Client: The target is the GrdX protein from Peptostreptococcaceae, with this sequence: MDKLIITNNSLVYEKFNKDIETLYLDKSSLYQLLECVRDLVYMGHSLYTHPLSGSIKPNETPYKSVVISKSKGVLDVESVAIIEKSMDSALRFMKNYPTPPWTENILKDFRIVDLSLIENAVSRMGNI

The starting minibinder is: QSRFEKFKIAIKAHKYAVNKGNDEMANHVLKGATKYLEEIEKNPKSEEEKEEAKEGRKILEEAIRDYESR

The two are predicted to dock like this:
Amino acid sequence: MDKLIITNNSLVYEKFNKDIETLYLDKSSLYQLLECVRDLVYMGHSLYTHPLSGSIKPNETPYKSVVISKSKGVLDVESVAIIEKSMDSALRFMKNYPTPPWTENILKDFRIVDLSLIENAVSRMGNI
Amino acid sequence: QSRFEKFKIAIKAHKYAVNKGNDEMANHVLKGATKYLEEIEKNPKSEEEKEEAKEGRKILEEAIRDYESR
Repeated sequence: MDKLIITNNSLVYEKFNKDIETLYLDKSSLYQLLECVRDLVYMGHSLYTHPLSGSIKPNETPYKSVVISKSKGVLDVESVAIIEKSMDSALRFMKNYPTPPWTENILKDFRIVDLSLIENAVSRMGNI
Repeated sequence: QSRFEKFKIAIKAHKYAVNKGNDEMANHVLKGATKYLEEIEKNPKSEEEKEEAKEGRKILEEAIRDYESR
């Protein structure tokens, strides 16, 4: 209920849009998605998931989903620190390692992995 | 990361919002950074945090002066 999903992954939007408010950033890069999350955190939203959760490096996958609070409050300085470090880390990886020219089948696999990660995260929040 | 480091990150976030011309965001972030520093000042966890809070106050006052002078 107090969840907002920010995603550039169509599978996540298709899965959750009717159940959880979902901001779908079609055609946005992973870094542009992180910038959107940063701006929302600056306005008082709190991170419910880590922006770089999972084992896939940010230069390898173009897809990312983040869950934040739907409600706004006093600035969550902990969330600010996390998103800033996540963006710094993502930039460092992207500068040092180019994104491989993945086939569409591999891109579909990345979308599926991202969906699985966010499904697990949402499931754990709903039961707690 | 120390609470002082997190405070400094929040001040950088304020400066980002100012640079973008987003006064609503800039004010919201500044208010949050101020409250965060006040908690450190009121309840420092160490002598190091006491000294860091003094430096943090100088940083905050400079940010406020810079913002008010725009």

Consultant: Every structure and every change in binding I describe is a computed prediction, not a measurement.

Client: The first variant pairs K6L with E24P. Binder Lys6, in helix 1, forms a salt bridge with target Glu78, and Glu24, in helix 2, rests against target Met43. How does it fare against the starting design, our reference?

Consultant: It is predicted to fare far worse, with no reliable bound structure. Leucine cannot form the salt bridge, and proline tends to disturb helices, so either substitution could be responsible.

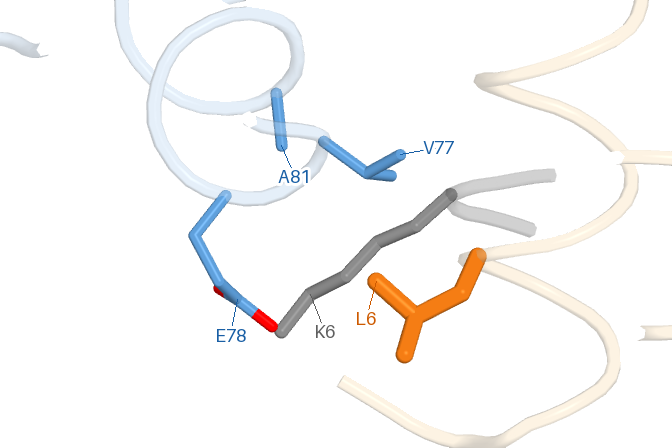
K6L near target Val77, Glu78 and Ala81, with the old side chain gray, the new one orange and target residues blue. Throughout, dashed lines are the polar contacts of just the one model drawn; the text goes by what most predictions agree on, which may be fewer bonds.

Client: In helix 1, binder Tyr16 lies against target Arg38 and Tyr42 and hydrogen-bonds to Arg38. Say whether Y16F raises binding.

Consultant: It doesn't; predicted binding is about flat, and the reference stays. Phenylalanine loses the hydrogen bond but still meets both residues, suggesting that the ring matters more than the hydroxyl.

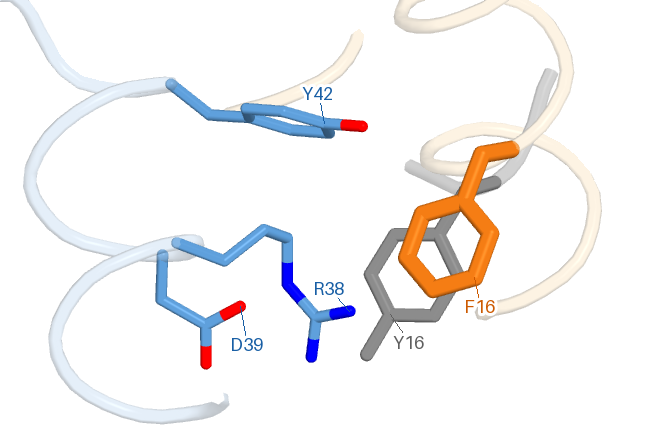
Y16F beside target Arg38, Asp39 and Tyr42.

Client: Binder Val29, in helix 2, nestles against target Tyr42 and Leu75. Does V29A bring about stronger binding?

Consultant: No, predicted binding weakens greatly. Alanine loses Tyr42 and only grazes Leu75, although binder His28 gains contact with target Gly44. Removing two methyl groups probably leaves a gap in a hydrophobic patch.

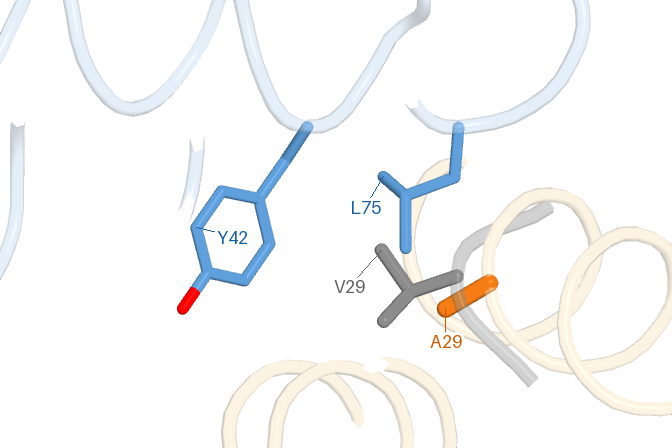
V29A beside target Tyr42 and Leu75.

Client: Back to binder Lys6 and its salt bridge with target Glu78. Does K6R improve complementarity?

Consultant: No, modelled binding worsens. Arginine keeps both the packing and the salt bridge with Glu78, so the contacts don't explain the loss.

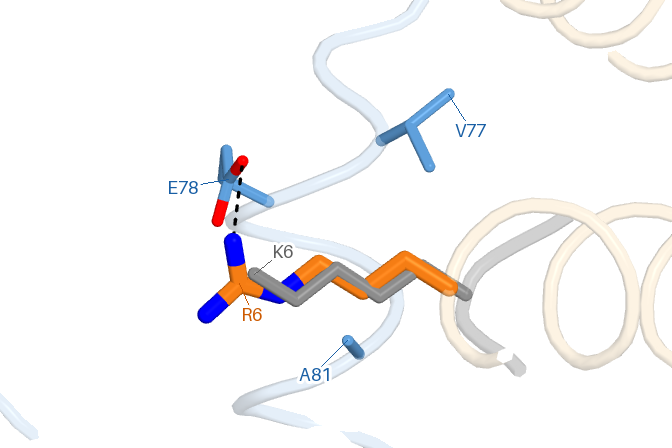
K6R near target Val77, Glu78 and Ala81.

Client: Binder Lys35, in helix 2, just brushes target Val74. How does K35R compare with the reference?

Consultant: It fares worse in the prediction. Arginine sits more fully against Val74, but that extra contact brings no benefit, and the cause of the decline is unclear.

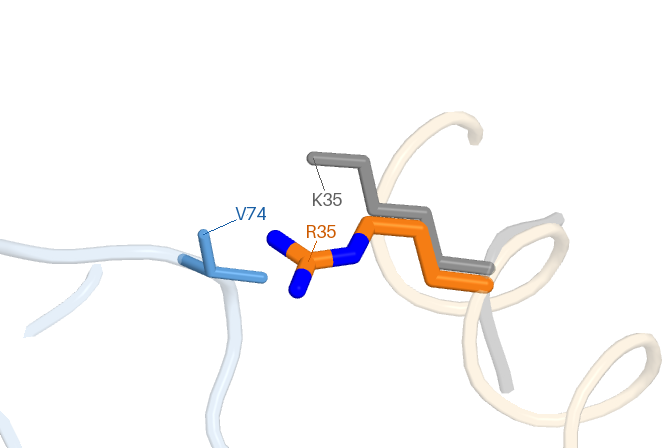
K35R beside target Val74.

Client: G32F and Y36F come together in helix 2. Binder Gly32 lightly touches target Val74, Leu75 and Val77, while Tyr36 leans on Val77 and hydrogen-bonds to target Glu78. Say whether the pair raises binding.

Consultant: It doesn't; it lowers predicted binding sharply, leaving no dependable placement. A ring may not fit where glycine lets the helix approach the target, but the hydroxyl at position 36 disappears too, and the effects can't be separated.

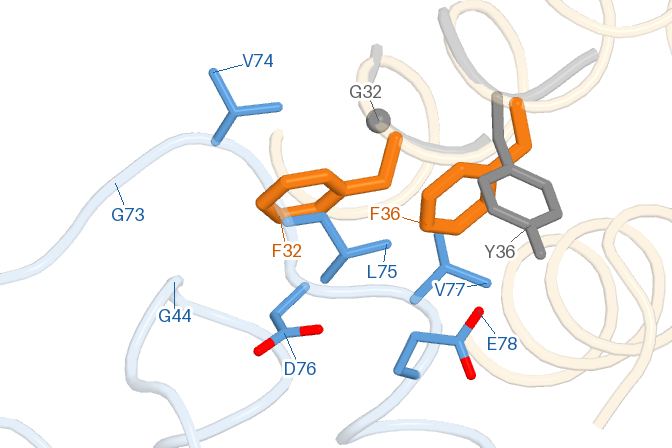
G32F and Y36F laid onto the earlier design's pose, near target Gly44 and the stretch from Gly73 to Glu78.

Client: Binder Ala13, in helix 1, touches target Tyr42, and Val29 touches both Tyr42 and Leu75. Do A13L and V29L together bring about stronger binding?

Consultant: No, computed binding weakens greatly, and the binder's position becomes uncertain. Two larger side chains may crowd Tyr42, though either alone might be enough.

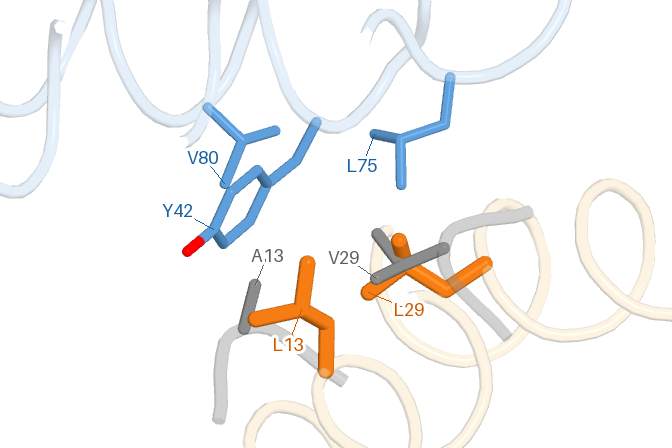
A13L and V29L near target Tyr42, Leu75 and Val80.

Client: Binder Met25, in helix 2, lies across target Asp39, Tyr42 and Met43. Does M25R improve complementarity?

Consultant: No, predicted binding is far worse, with no trustworthy complex. Although arginine could in principle pair with Asp39, its charge probably suits the greasy surfaces of Tyr42 and Met43 much less than methionine does.

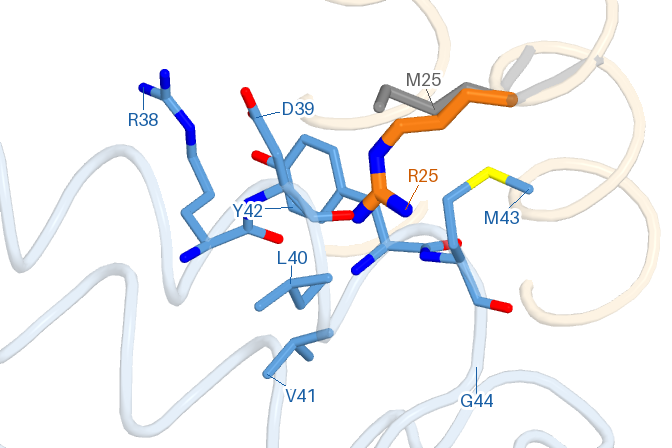
M25R laid onto the earlier design's pose, beside target residues Arg38 through Gly44.

Client: Binder Ala10, in helix 1, makes glancing contact with target Leu75 and Val77. How does A10G fare?

Consultant: It is expected to fare far worse, and no clear binding arrangement emerges. Glycine removes the methyl group facing those hydrophobic residues and may also loosen the helix.

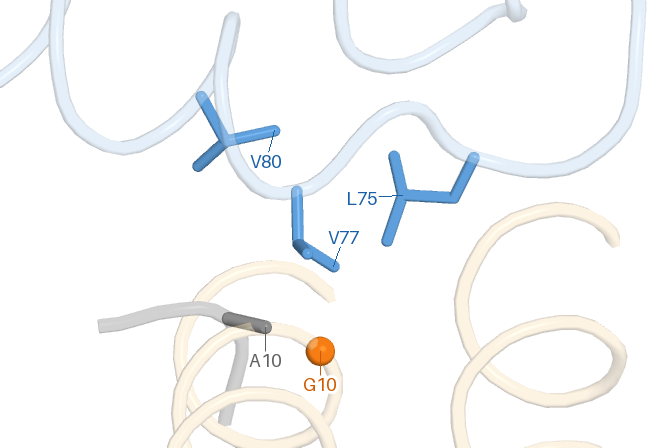
A10G near target Leu75, Val77 and Val80.

Client: Next is Q1W with H28D. Binder Gln1, at the N-terminus, grazes target Ala81. His28, in helix 2, rests on target Met43 and hydrogen-bonds to the backbone of Met43 and Gly73. Say whether these raise binding.

Consultant: They don't; predicted binding drops steeply, with no reliable pose. Aspartate is shorter and could not donate hydrogen bonds as histidine can. That is a plausible cause, but the tryptophan may contribute as well.

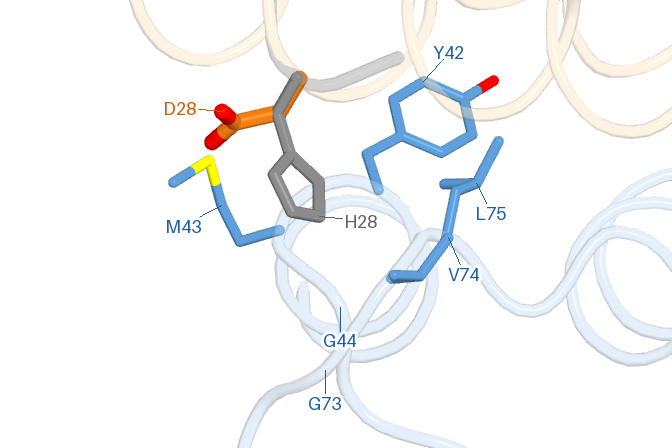
H28D laid onto the earlier design's pose, near target Tyr42, Met43, Gly44, Gly73, Val74 and Leu75.

Client: Does E24S, at the binder glutamate that rests against target Met43, bring about stronger binding?

Consultant: No, modelled binding weakens greatly, and the complex is poorly defined. Serine may be too short to cover Met43 as glutamate does, a shortcoming the earlier proline would share.

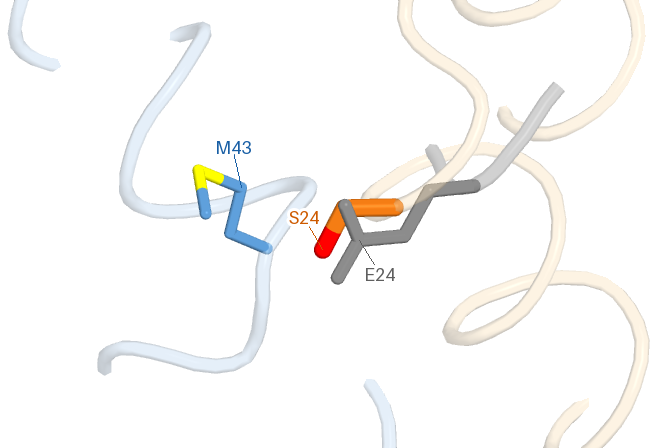
E24S beside target Met43.

Client: Binder Lys45 sits in a loop and has no steady contact with the target. Does K45R improve the interface?

Consultant: Yes, predicted binding improves, and this variant becomes the reference. Arginine makes no lasting target contact either, so the contacts don't account for the gain.

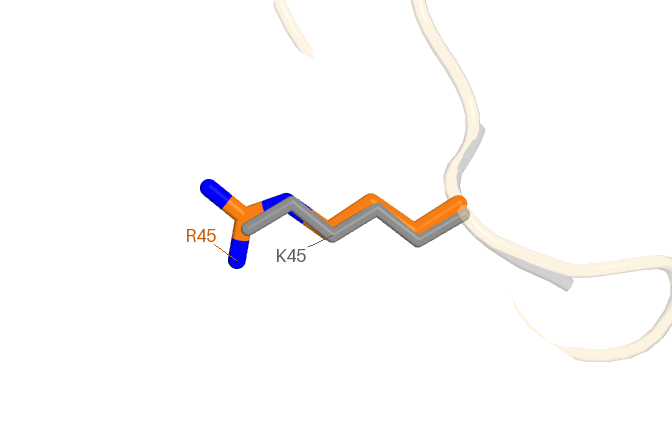
K45R, with no target residue close enough to be drawn.

Client: In this reference, binder Gln1 lies against target Lys85, and Glu24 still meets target Met43. How does Q1E with E24A fare?

Consultant: It is predicted to fare far worse, without a dependable bound structure. Alanine favors helices, but like serine it has little reach toward Met43. That fits the other results at position 24, although Q1E may share the blame.

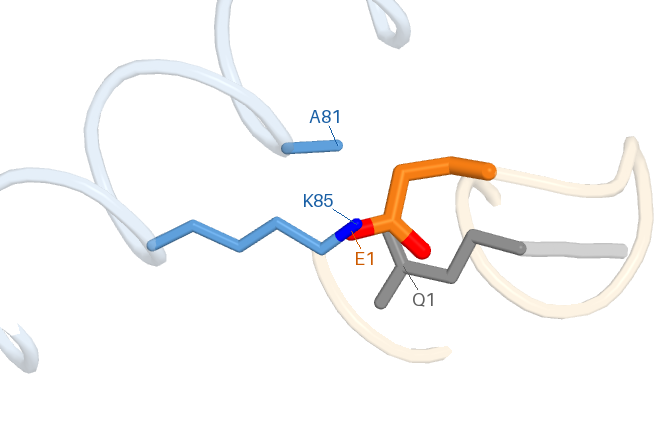
Q1E laid onto the earlier design's pose, near target Ala81 and Lys85.

Client: Now Q1M comes with Y16F. Binder Gln1 touches target Lys85, and Tyr16 contacts target Arg38 and Tyr42, hydrogen-bonding to the arginine. Say whether this raises binding.

Consultant: It does, by prediction, and both substitutions join K45R in the reference. Met1 skims target Val77, Glu78 and Ala81, while Phe16 keeps the packing without the hydrogen bond. Binder Lys6 and Ile9 gain contact with target Val77, and binder Lys35 with target Val74. Meanwhile Ile9 leaves target Ala81 and Glu84, and binder Ala10 eases off Val77.

Y16F alone made little difference earlier, which hints that methionine helps, perhaps by shifting how helix 1 sits. Q1M never appears alone, however, so the credit stays with the pair.

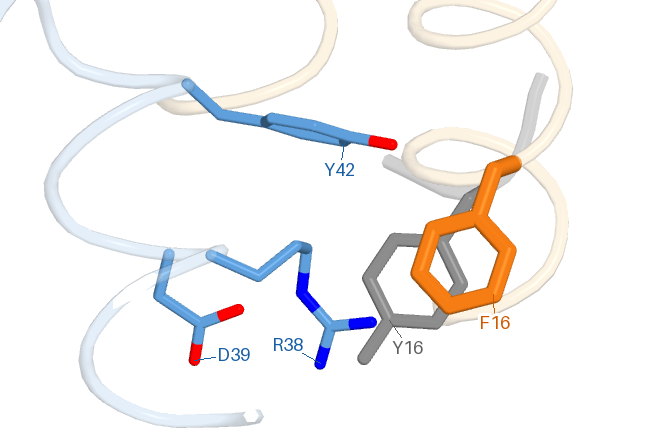
Y16F beside target Arg38, Asp39 and Tyr42.

Client: Binder Ala10 is now only lightly touching target Leu75 and Val77. Does A10V bring about stronger binding than the reference?

Consultant: Yes, stronger predicted binding results, and A10V is carried forward. Valine settles against both residues. Binder Met1 reaches target Lys85, and binder Ile9 returns to target Ala81 and Glu84 while leaving Val77 and Val80. Binder Lys6 also loses Val77. The order of glycine, alanine and valine suggests that position 10 faces a hydrophobic space worth filling.

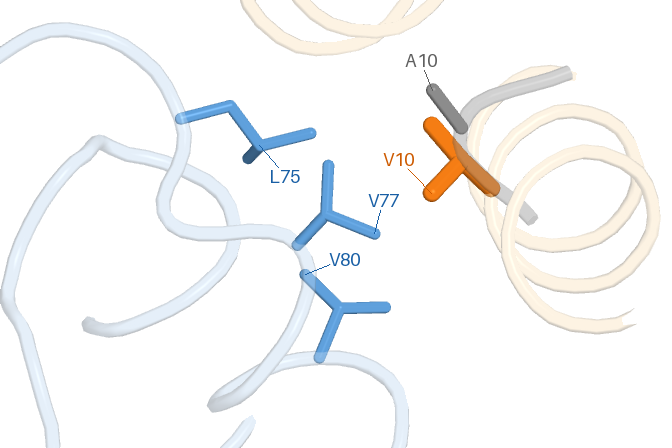
A10V near target Leu75, Val77 and Val80.

Client: Binder Val29 still sits against target Tyr42 and Leu75. Does V29Y improve complementarity?

Consultant: No, computed binding worsens greatly, and the binder has no convincing placement. Tyrosine is probably too bulky. Together with the alanine result, and less directly the paired leucine one, this suggests a space that fits valine closely.

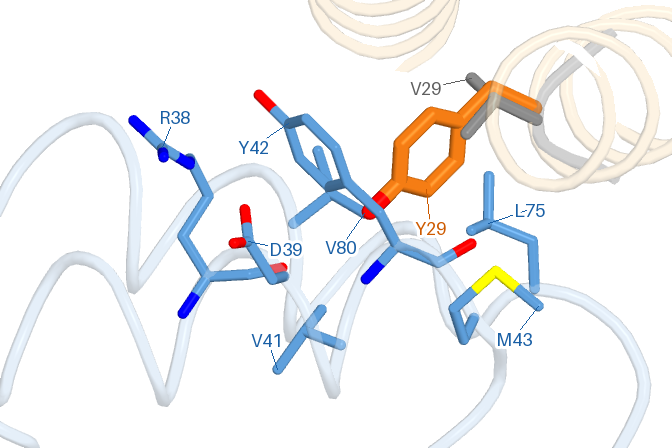
V29Y laid onto the earlier design's pose, near target Arg38, Asp39, Val41, Tyr42, Met43, Leu75 and Val80.

Client: Which design is best overall?

Consultant: The one carrying Q1M, A10V, Y16F and K45R. It is predicted to bind far better than the start, with a confidently modelled interface. Its sequence is: MSRFEKFKIVIKAHKFAVNKGNDEMANHVLKGATKYLEEIEKNPRSEEEKEEAKEGRKILEEAIRDYESR

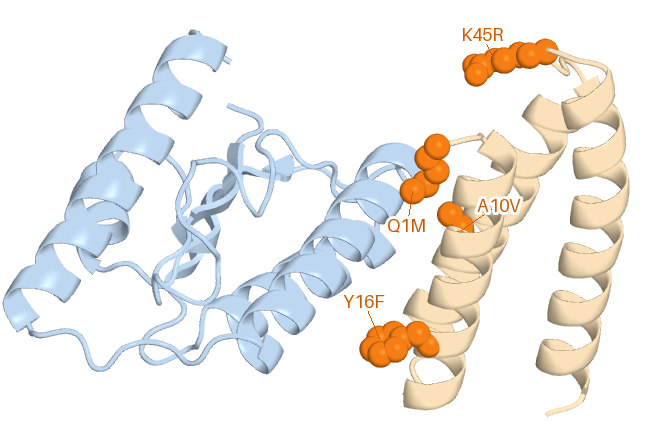
The whole final complex, with the target pale blue, the binder pale orange and side chains that differ from the start as orange spheres.

Client: What does this target want from a binder?

Consultant: The predictions favor closely fitted hydrophobic side chains around target Tyr42, Met43, Leu75 and Val77. On the binder, that means valine at 10 and 29, methionine at 25 and an aromatic ring at 16, whose hydroxyl seems dispensable. Glu24 is favored over shorter residues beside Met43. Small residues at 13 and 32, Tyr36 against Val77, and His28 with its hydrogen bonds to the target backbone look worth keeping, though that evidence comes only from paired substitutions.

Around this core, binder Lys6 pairs with target Glu78, Ile9 covers target Ala81 and Glu84, and Met1 meets target Lys85. Binder Lys20 forms a salt bridge with target Asp39, despite lying near the like-charged Arg38.

The predictions argue against shrinking positions 10, 24 or 29, placing a large ring at 29, or putting arginine at 25. They prefer lysine to arginine at 6 and 35 but the reverse at 45, so even conservative swaps need judging site by site.